# Side-chain changes in a nanobody modelled against a YcfA family protein

A glutamate sits amid the strands of the target site, an acidic side chain in the company of valine and isoleucine. The target, a YcfA family protein from Cyanophyceae (possibly a single domain of it), had this sequence: MPTLKLFKVGKLSKLIQKLLSRPPEARFEDVRYVLESFGYVEIRSRGSHHAFENDAGDIIIIPKKGGKKVKRTYLEEIIKLLNLENWKDDNK

The starting binder was a nanobody (VHH) with this sequence: QLQLVESGGGLVQAGGSMRLSCAASGTFDVYLMGWHRQAPGKQRELVAKILLKRIIYDDSVKGRFTISRDNTKNTVYLQMNSLKVEDTAVYYCAARTKDDIGKEYWGQGTQVTVSS

Modelled complex:
């Protein structure tokens, strides 16, 4: 039987796995946490659009639905942008 | 429209120093200001920028150039020390505003010539 690992699965790893399941929507706070973990800073624009920019000058704009949610279409953009399918999940 | 007014530039001997300035006009909420340069026959390249509070330098200028910003004046400065002939280029001020996400504004450029 596989031995239960004694270390705790990190918040980032759990959120990345959740995004990779491609849910219909995710909480904006979770999306922000993932983007910030990858070196993006939030640049809040007028009209409820949330822009994020990294040191290389890459920008992604995340519209919020209902003030708190991010739709699957934008989650898929984030998965591609951050190359999450190839992210190393062994930061154990 | 946001306008960027550059000043400074000119001729300087290698090993010398020069300071560039760029002021953003209007009441725009500028969150990024920086400098790019383009040498003859080369592509425009980043020199330095300030993104909110984060400062980013190209490796070729680290330790020699210092970027700073006066938030009360929407003005960015580039202090260039230990200048080399390879620093010869047209230097452009660039800025991004929260008012128009996705648009980048450019100055007209100022020539910096470093003679040996």

All structures and changes in binding described here came from computational prediction, and none was measured in the laboratory. Residues are numbered sequentially along each chain, without an antibody numbering scheme.

In the starting model that glutamate, Glu53, met the binder's Tyr31 and Arg96. Of the nanobody's binding loops, CDR1 lay against target Ile43, CDR2 covered Val41 and Asp55, and CDR3 reached Arg46 and Ile59. Each mutant was built on the running best, initially the starting design, and compared with it.

## 1. Y31R + R54Y

Binder Tyr31 had rested on target Ile43 and hydrogen-bonded to Glu53. Binder Arg54 had touched target Val41, bonded to the Gly39 backbone and formed a salt bridge with Asp55. The mutant ranked far worse and could not be placed reliably on the target. Tyrosine cannot form a salt bridge and arginine lacks an aromatic ring, so either change may have been costly.

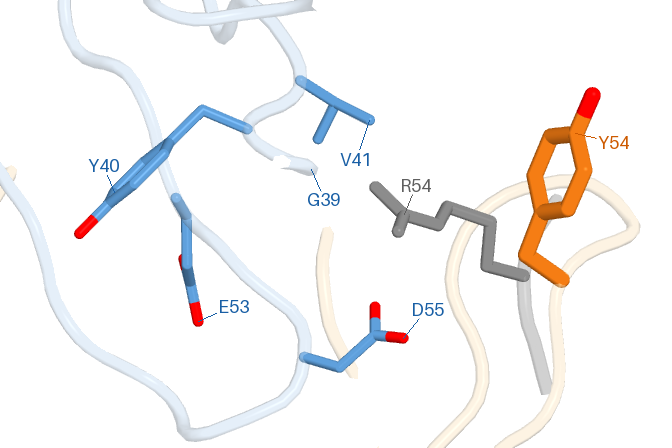
R54Y overlaid on the earlier pose, with the old side chain gray, the new one orange and target residues, including Gly39, Val41 and Asp55, blue. Dashes in these pictures mark polar contacts in a single prediction; the text goes by what most predictions agree on, which may be fewer bonds.

## 2. L52I + I56L

In CDR2, Leu52 had lain against target Val41, and Ile56 against target Asp55. Computed binding went down sharply, and no dependable complex emerged. Both changes preserve size and hydrophobicity, which suggests that side-chain branching mattered at one or both positions.

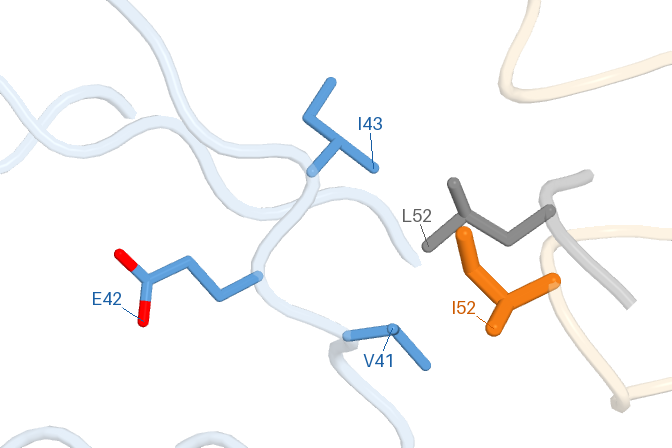
L52I beside target Val41, Glu42 and Ile43.

## 3. L51M + R54K

Binder Leu51 had contacted target Val41 and Glu53, while its CDR2 neighbour Arg54 spanned target Gly39, Val41 and Asp55. The pair was predicted to impair binding, and the pose became uncertain. Lysine kept the charge but may have lacked arginine's ability to engage backbone and carboxylate together. The flexibility of methionine could also have contributed.

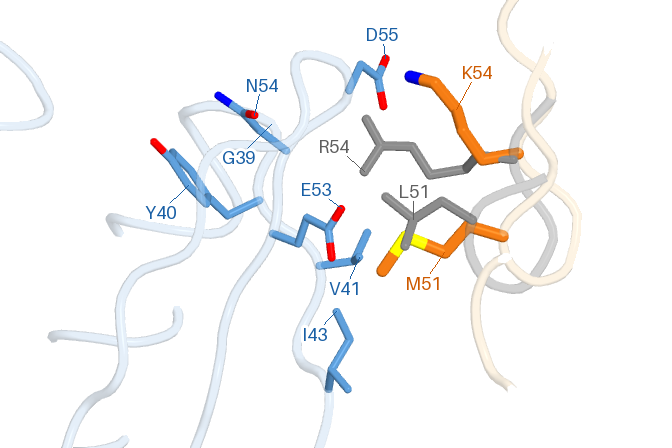
L51M + R54K overlaid on the earlier pose near target Gly39, Val41, Glu53 and Asp55.

## 4. I56K + K98D

Ile56 in CDR2 had leaned on target Asp55, and Lys98 in CDR3 on target Ile43. This mutant was far inferior by the score, with no trustworthy placement. Any attraction between the new lysine and target Asp55 was apparently insufficient, and aspartate may have been too short and polar to cover target Ile43.

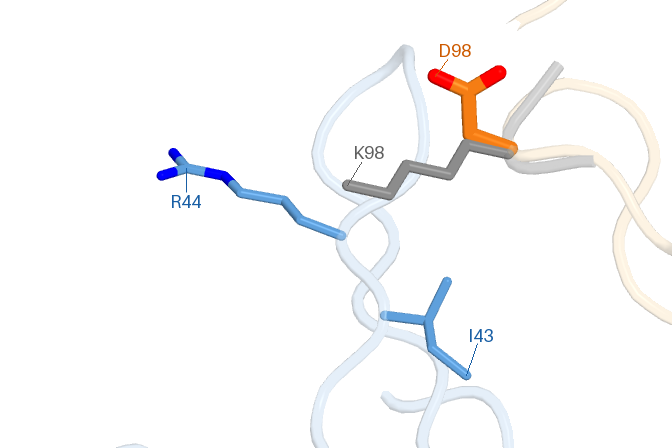
K98D superimposed on the earlier pose beside target Ile43 and Arg44.

## 5. L32I + G102K

Leu32 in CDR1 had only grazed target Glu53, as Gly102 in CDR3 had grazed target Ile59. The changes were computed to be strongly unfavorable, leaving the binder without a settled position. Such marginal contacts do not explain the result.

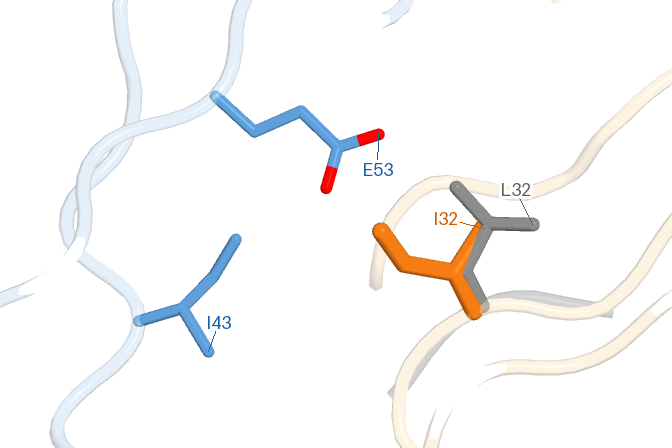
L32I overlaid on the earlier pose near target Ile43 and Glu53.

## 6. Y31M + K49H

Binder Tyr31 had engaged target Ile43 and Glu53, and Lys49 in CDR2 had hydrogen-bonded to the backbone of target Asp55. Computed binding went far down, and the complex was poorly defined. Methionine has no hydroxyl and histidine reaches less far than lysine, so either hydrogen bond may have been forfeited.

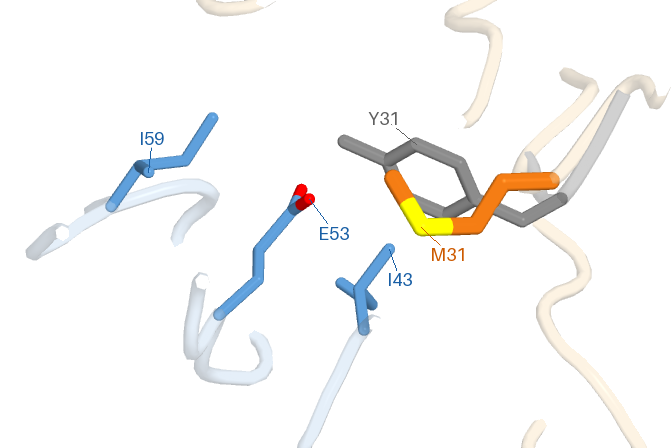
Y31M set on the earlier pose among target Ile43, Glu53 and Ile59.

## 7. L51Y + L52N

These CDR2 leucines had jointly covered target Val41, with Leu51 also touching target Glu53. Their replacements ranked far worse and gave no credible arrangement. A bulky ring next to a polar amide was probably a poor match for the small, nonpolar valine.

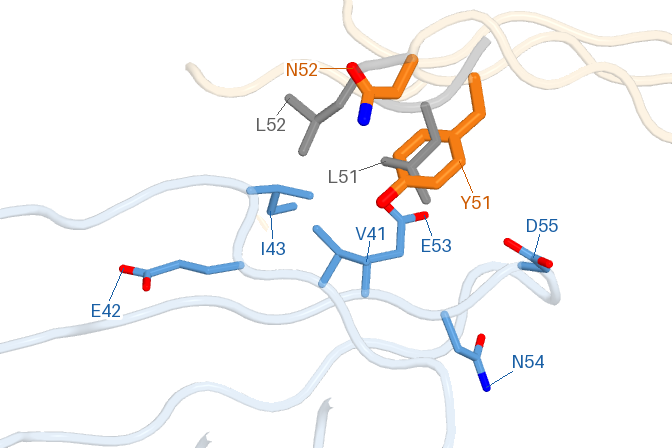
L51Y + L52N beside target Val41, Ile43 and Glu53.

## 8. L32I + R96P

Binder Leu32 had scarcely reached target Glu53, whereas Arg96 in CDR3 formed a salt bridge with it, bonded to the target's Gly57 backbone and touched Ile59. The mutant was predicted to impair binding severely, and its orientation was unresolved. Proline removed the charge and may have distorted the loop, although L32I, shared with mutant 5, could also have been responsible.

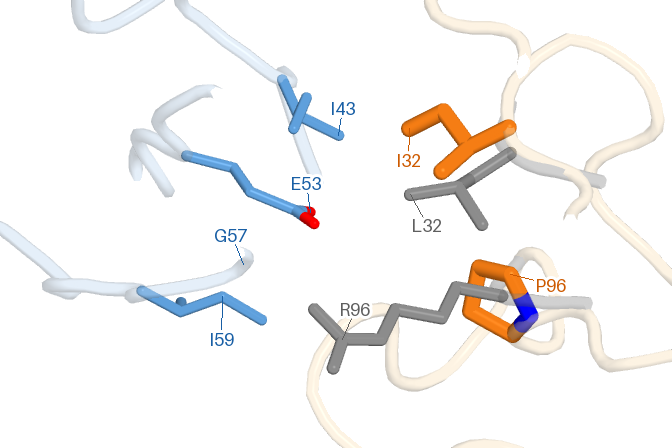
L32I + R96P overlaid on the earlier pose near target Glu53, Gly57 and Ile59.

## 9. K98R + G102Y

In CDR3, Lys98 had rested on target Ile43, and Gly102 had made only glancing contact with target Ile59. The mutant ranked better and became the running best, so both changes were carried forward.

Binder Arg98 hydrogen-bonded to the target's Ile43 backbone, lay along target Arg44, and used its own backbone to bond with target Arg44 and Arg46. Binder Tyr102 settled on target Ile59. Elsewhere, binder Leu52 gained contact with target Ile43, and binder Ile101 gained target Ile43 and Arg44 while leaving Ala51. The bond from binder Arg96 to target Gly57 disappeared. Added hydrogen bonding and aromatic cover of an isoleucine could each account for the gain, but their effects were not separated.

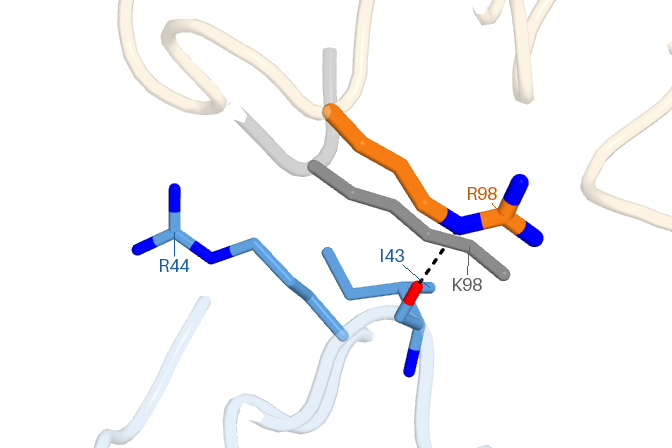
K98R beside target Ile43 and Arg44.

## 10. D99E + I101P

In CDR3, Asp99 had formed a salt bridge with target Arg46, and Ile101 had nestled among target Ile43, Arg44 and Ile59. The score placed this mutant far below the running best, and no reliable pose was found. Proline may have constrained the loop and reduced its packing, while the longer glutamate may have misplaced the charge.

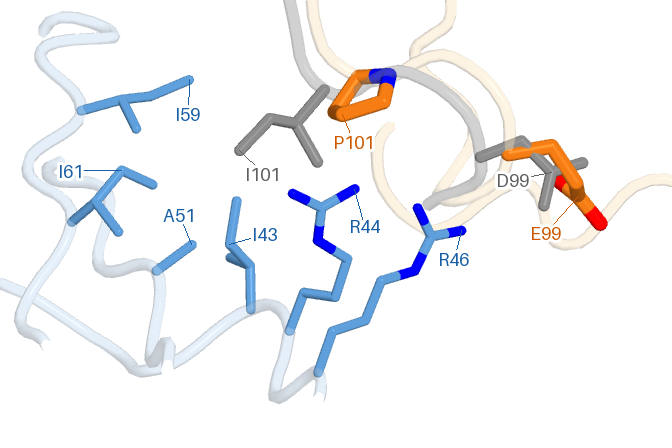
D99E + I101P set on the earlier pose among target Ile43, Arg44, Arg46 and Ile59.

## 11. L51K + L52T

Binder Leu51 had touched target Val41 and Glu53, and binder Leu52 now covered target Val41 and Ile43. The pair was computed to be highly unfavorable, with no convincing complex. Lysine could in principle pair with target Glu53, but as in mutant 7, greater polarity seemed ill suited to this hydrophobic patch.

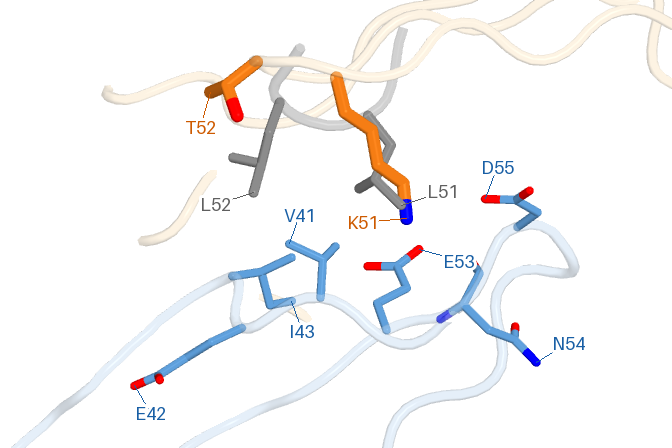
L51K + L52T overlaid on the earlier pose near target Val41, Ile43 and Glu53.

## 12. T97S + R98K

Binder Thr97 had no persistent target contact, whereas the adjacent Arg98 bonded with target Ile43, Arg44 and Arg46. Computed binding went down steeply, and the placement became doubtful. Binder Tyr102 was still present, hinting that the arginine mattered, though serine might independently have loosened CDR3.

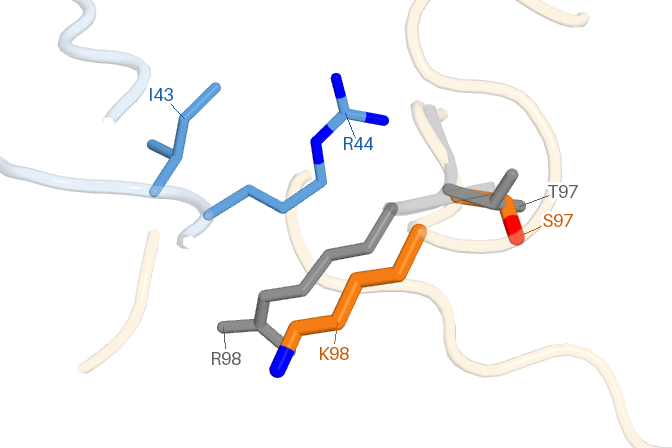
T97S + R98K superimposed on the earlier pose beside target Ile43 and Arg44.

## 13. M33W + R96K

Met33 in CDR1 had made no lasting contact with the target, and Arg96 in CDR3 retained its salt bridge with target Glu53. Superior by the score, this mutant became the running best, and both changes were kept.

Binder Lys96 preserved the salt bridge, while Trp33 likewise lacked a steady target partner. The backbone of binder Asp99 gained a hydrogen bond to target Arg46, and binder Leu51 lost contact with target Glu53. A positive charge seemed sufficient at position 96. Either change might have adjusted the loops, but the contacts offer little explanation for the gain.

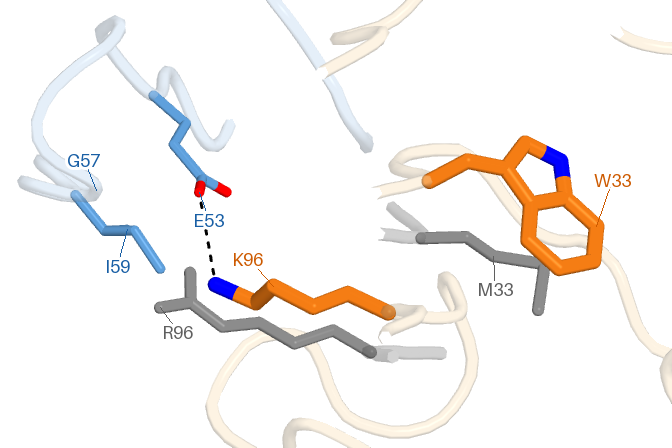
M33W + R96K with target Glu53, Gly57 and Ile59.

## 14. R98E + D99A

Binder Arg98 had bonded with target Ile43 and Arg44, and the backbone of binder Asp99 with target Arg46. The mutant ranked far worse and lacked a well-defined pose. Glutamate might seem suited to the nearby arginines, but its carboxylate cannot donate a hydrogen bond to a backbone carbonyl. Alanine also removed a possibly useful charge near target Arg46.

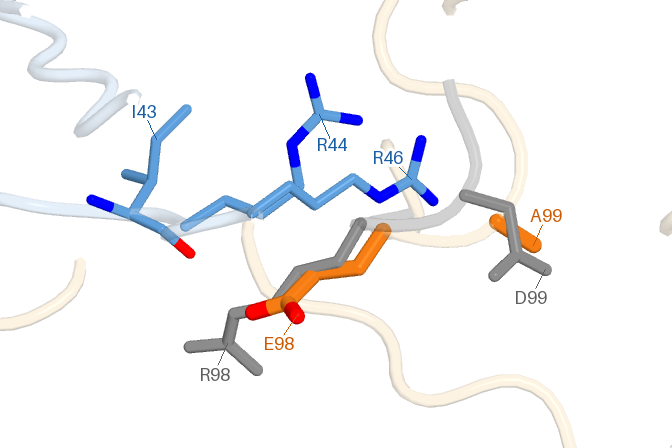
R98E + D99A overlaid on the earlier pose near target Ile43, Arg44 and Arg46.

## 15. K96R + R98K

Binder Lys96 had paired with target Glu53, and binder Arg98 had held target Ile43 and Arg44. Exchanging them was predicted to impair binding greatly. The nanobody shifted, and its Arg96 now formed a salt bridge with target Glu29 while pressing against the like-charged target Arg32. Binder Lys98 had no stable contact, and binder Asp99 lost its bond to target Arg46. Since net charge was unchanged, the location of each basic side chain probably mattered.

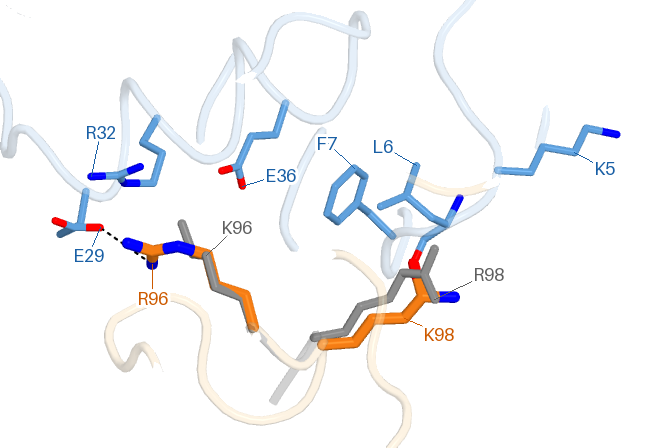
K96R + R98K, with the old binder laid onto the new pose, near target Phe7, Glu29 and Arg32.

## 16. F28S + R98W

Phe28 in CDR1 had no regular target partner, while binder Arg98 lay along target Ile43 and Arg44. The outcome was far inferior by the score, with no secure placement. Rigid tryptophan may have been unable to reproduce arginine's bonding, or losing the phenylalanine may have unsettled CDR1.

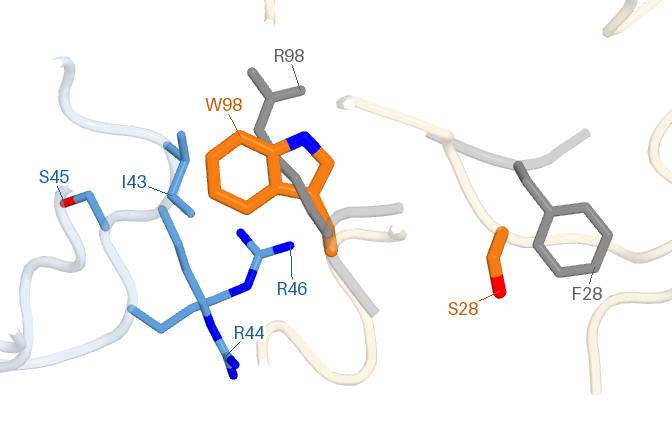
F28S + R98W with target Ile43, Arg44, Ser45 and Arg46.

## 17. Y31V + Y102I

Binder Tyr31 had covered target Ile43 and Glu53, hydrogen-bonding to the latter, and binder Tyr102 had covered target Ile59. Computed binding went down heavily, and the model could not position the binder with confidence. Both replacements are hydrophobic, so a tyrosine's reach, ring or hydroxyl was probably needed in at least one place.

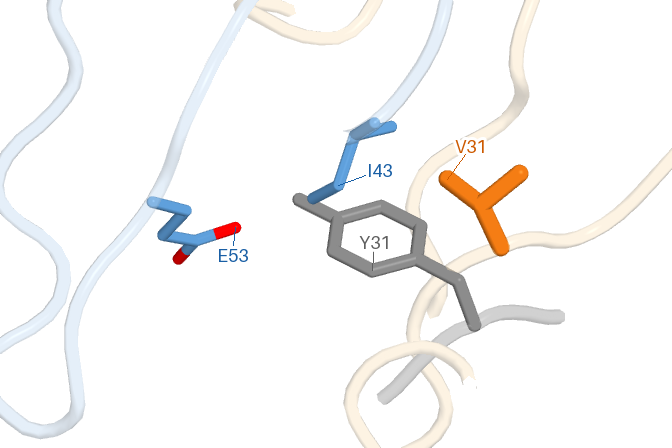
Y31V beside target Ile43 and Glu53.

## 18. L51V + D99Y

Binder Leu51 had sat on target Val41, and the backbone of binder Asp99 had bonded to target Arg46. These changes were computed to be very unfavorable. The new valine only brushed target Val41 and Ile43, and the tyrosine hardly met target Arg44 and Arg46. Valine was plausibly too short, and the ring may have displaced the CDR3 backbone.

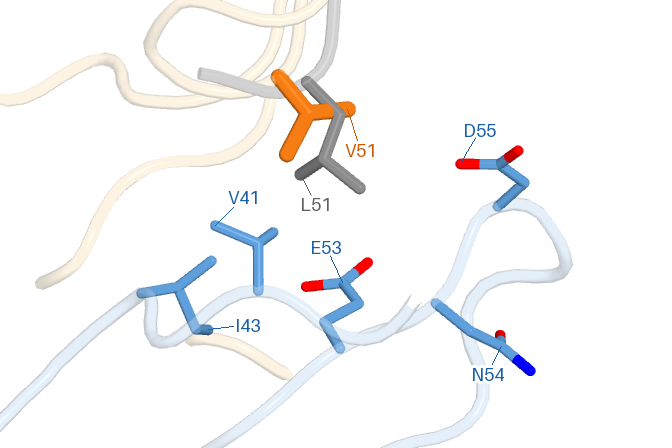
L51V near target Val41, Ile43 and Glu53.

## 19. I56L + R98S

Binder Ile56 had touched target Asp55, and binder Arg98 had engaged target Ile43 and Arg44. The mutant ranked worse and adopted a different pose. Its Leu56 lay on target Ile43, while its Ser98 bonded to the target's Leu6 and Lys8 backbones and to Tyr33, and contacted target Phe7, Lys8 and Tyr33. Serine may have been too short to hold the original site, although I56L had also appeared in the unfavorable mutant 2.

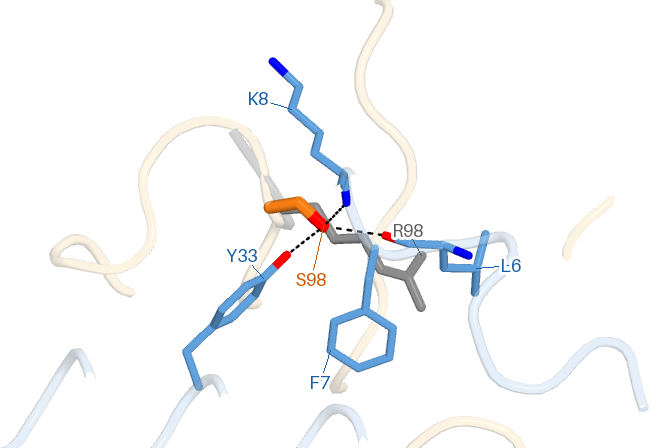
R98S, with the old binder laid onto the new pose, near target Leu6, Phe7, Lys8 and Tyr33.

## What the predictions favor

The best design overall was mutant 13, carrying M33W + R96K + K98R + G102Y. It ranked far better than the start, and its interface was predicted with moderate confidence. Its sequence was: QLQLVESGGGLVQAGGSMRLSCAASGTFDVYLWGWHRQAPGKQRELVAKILLKRIIYDDSVKGRFTISRDNTKNTVYLQMNSLKVEDTAVYYCAAKTRDDIYKEYWGQGTQVTVSS

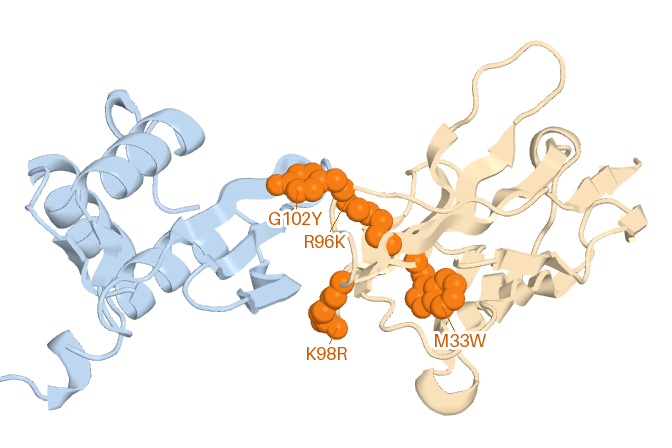
The whole final complex, with the target pale blue, the binder pale orange and side chains that differ from the start as orange spheres.

Because every mutant combined changes, the preferences at single positions remain inferences. In CDR3, the predictions favor Arg98 for hydrogen bonding along target Ile43 and Arg44, Asp99 beside target Arg46, and Ile101 and Tyr102 as nonpolar cover for target Ile59. Target Glu53 was best served by a positive charge at binder position 96 and a tyrosine at binder position 31. Binder Trp33 accompanied Lys96 in the best design, but had no established role.

In CDR2, the predictions favor leucines at 51 and 52 over target Val41, with Lys49, Arg54 and Ile56 around target Asp55. They argue against polar or differently shaped replacements for those leucines, proline at binder positions 96 and 101, and loss of the interface tyrosines. Matching charge or hydrophobicity alone appeared insufficient: every mutant that replaced binder Arg98, even with lysine, was predicted to bind less well.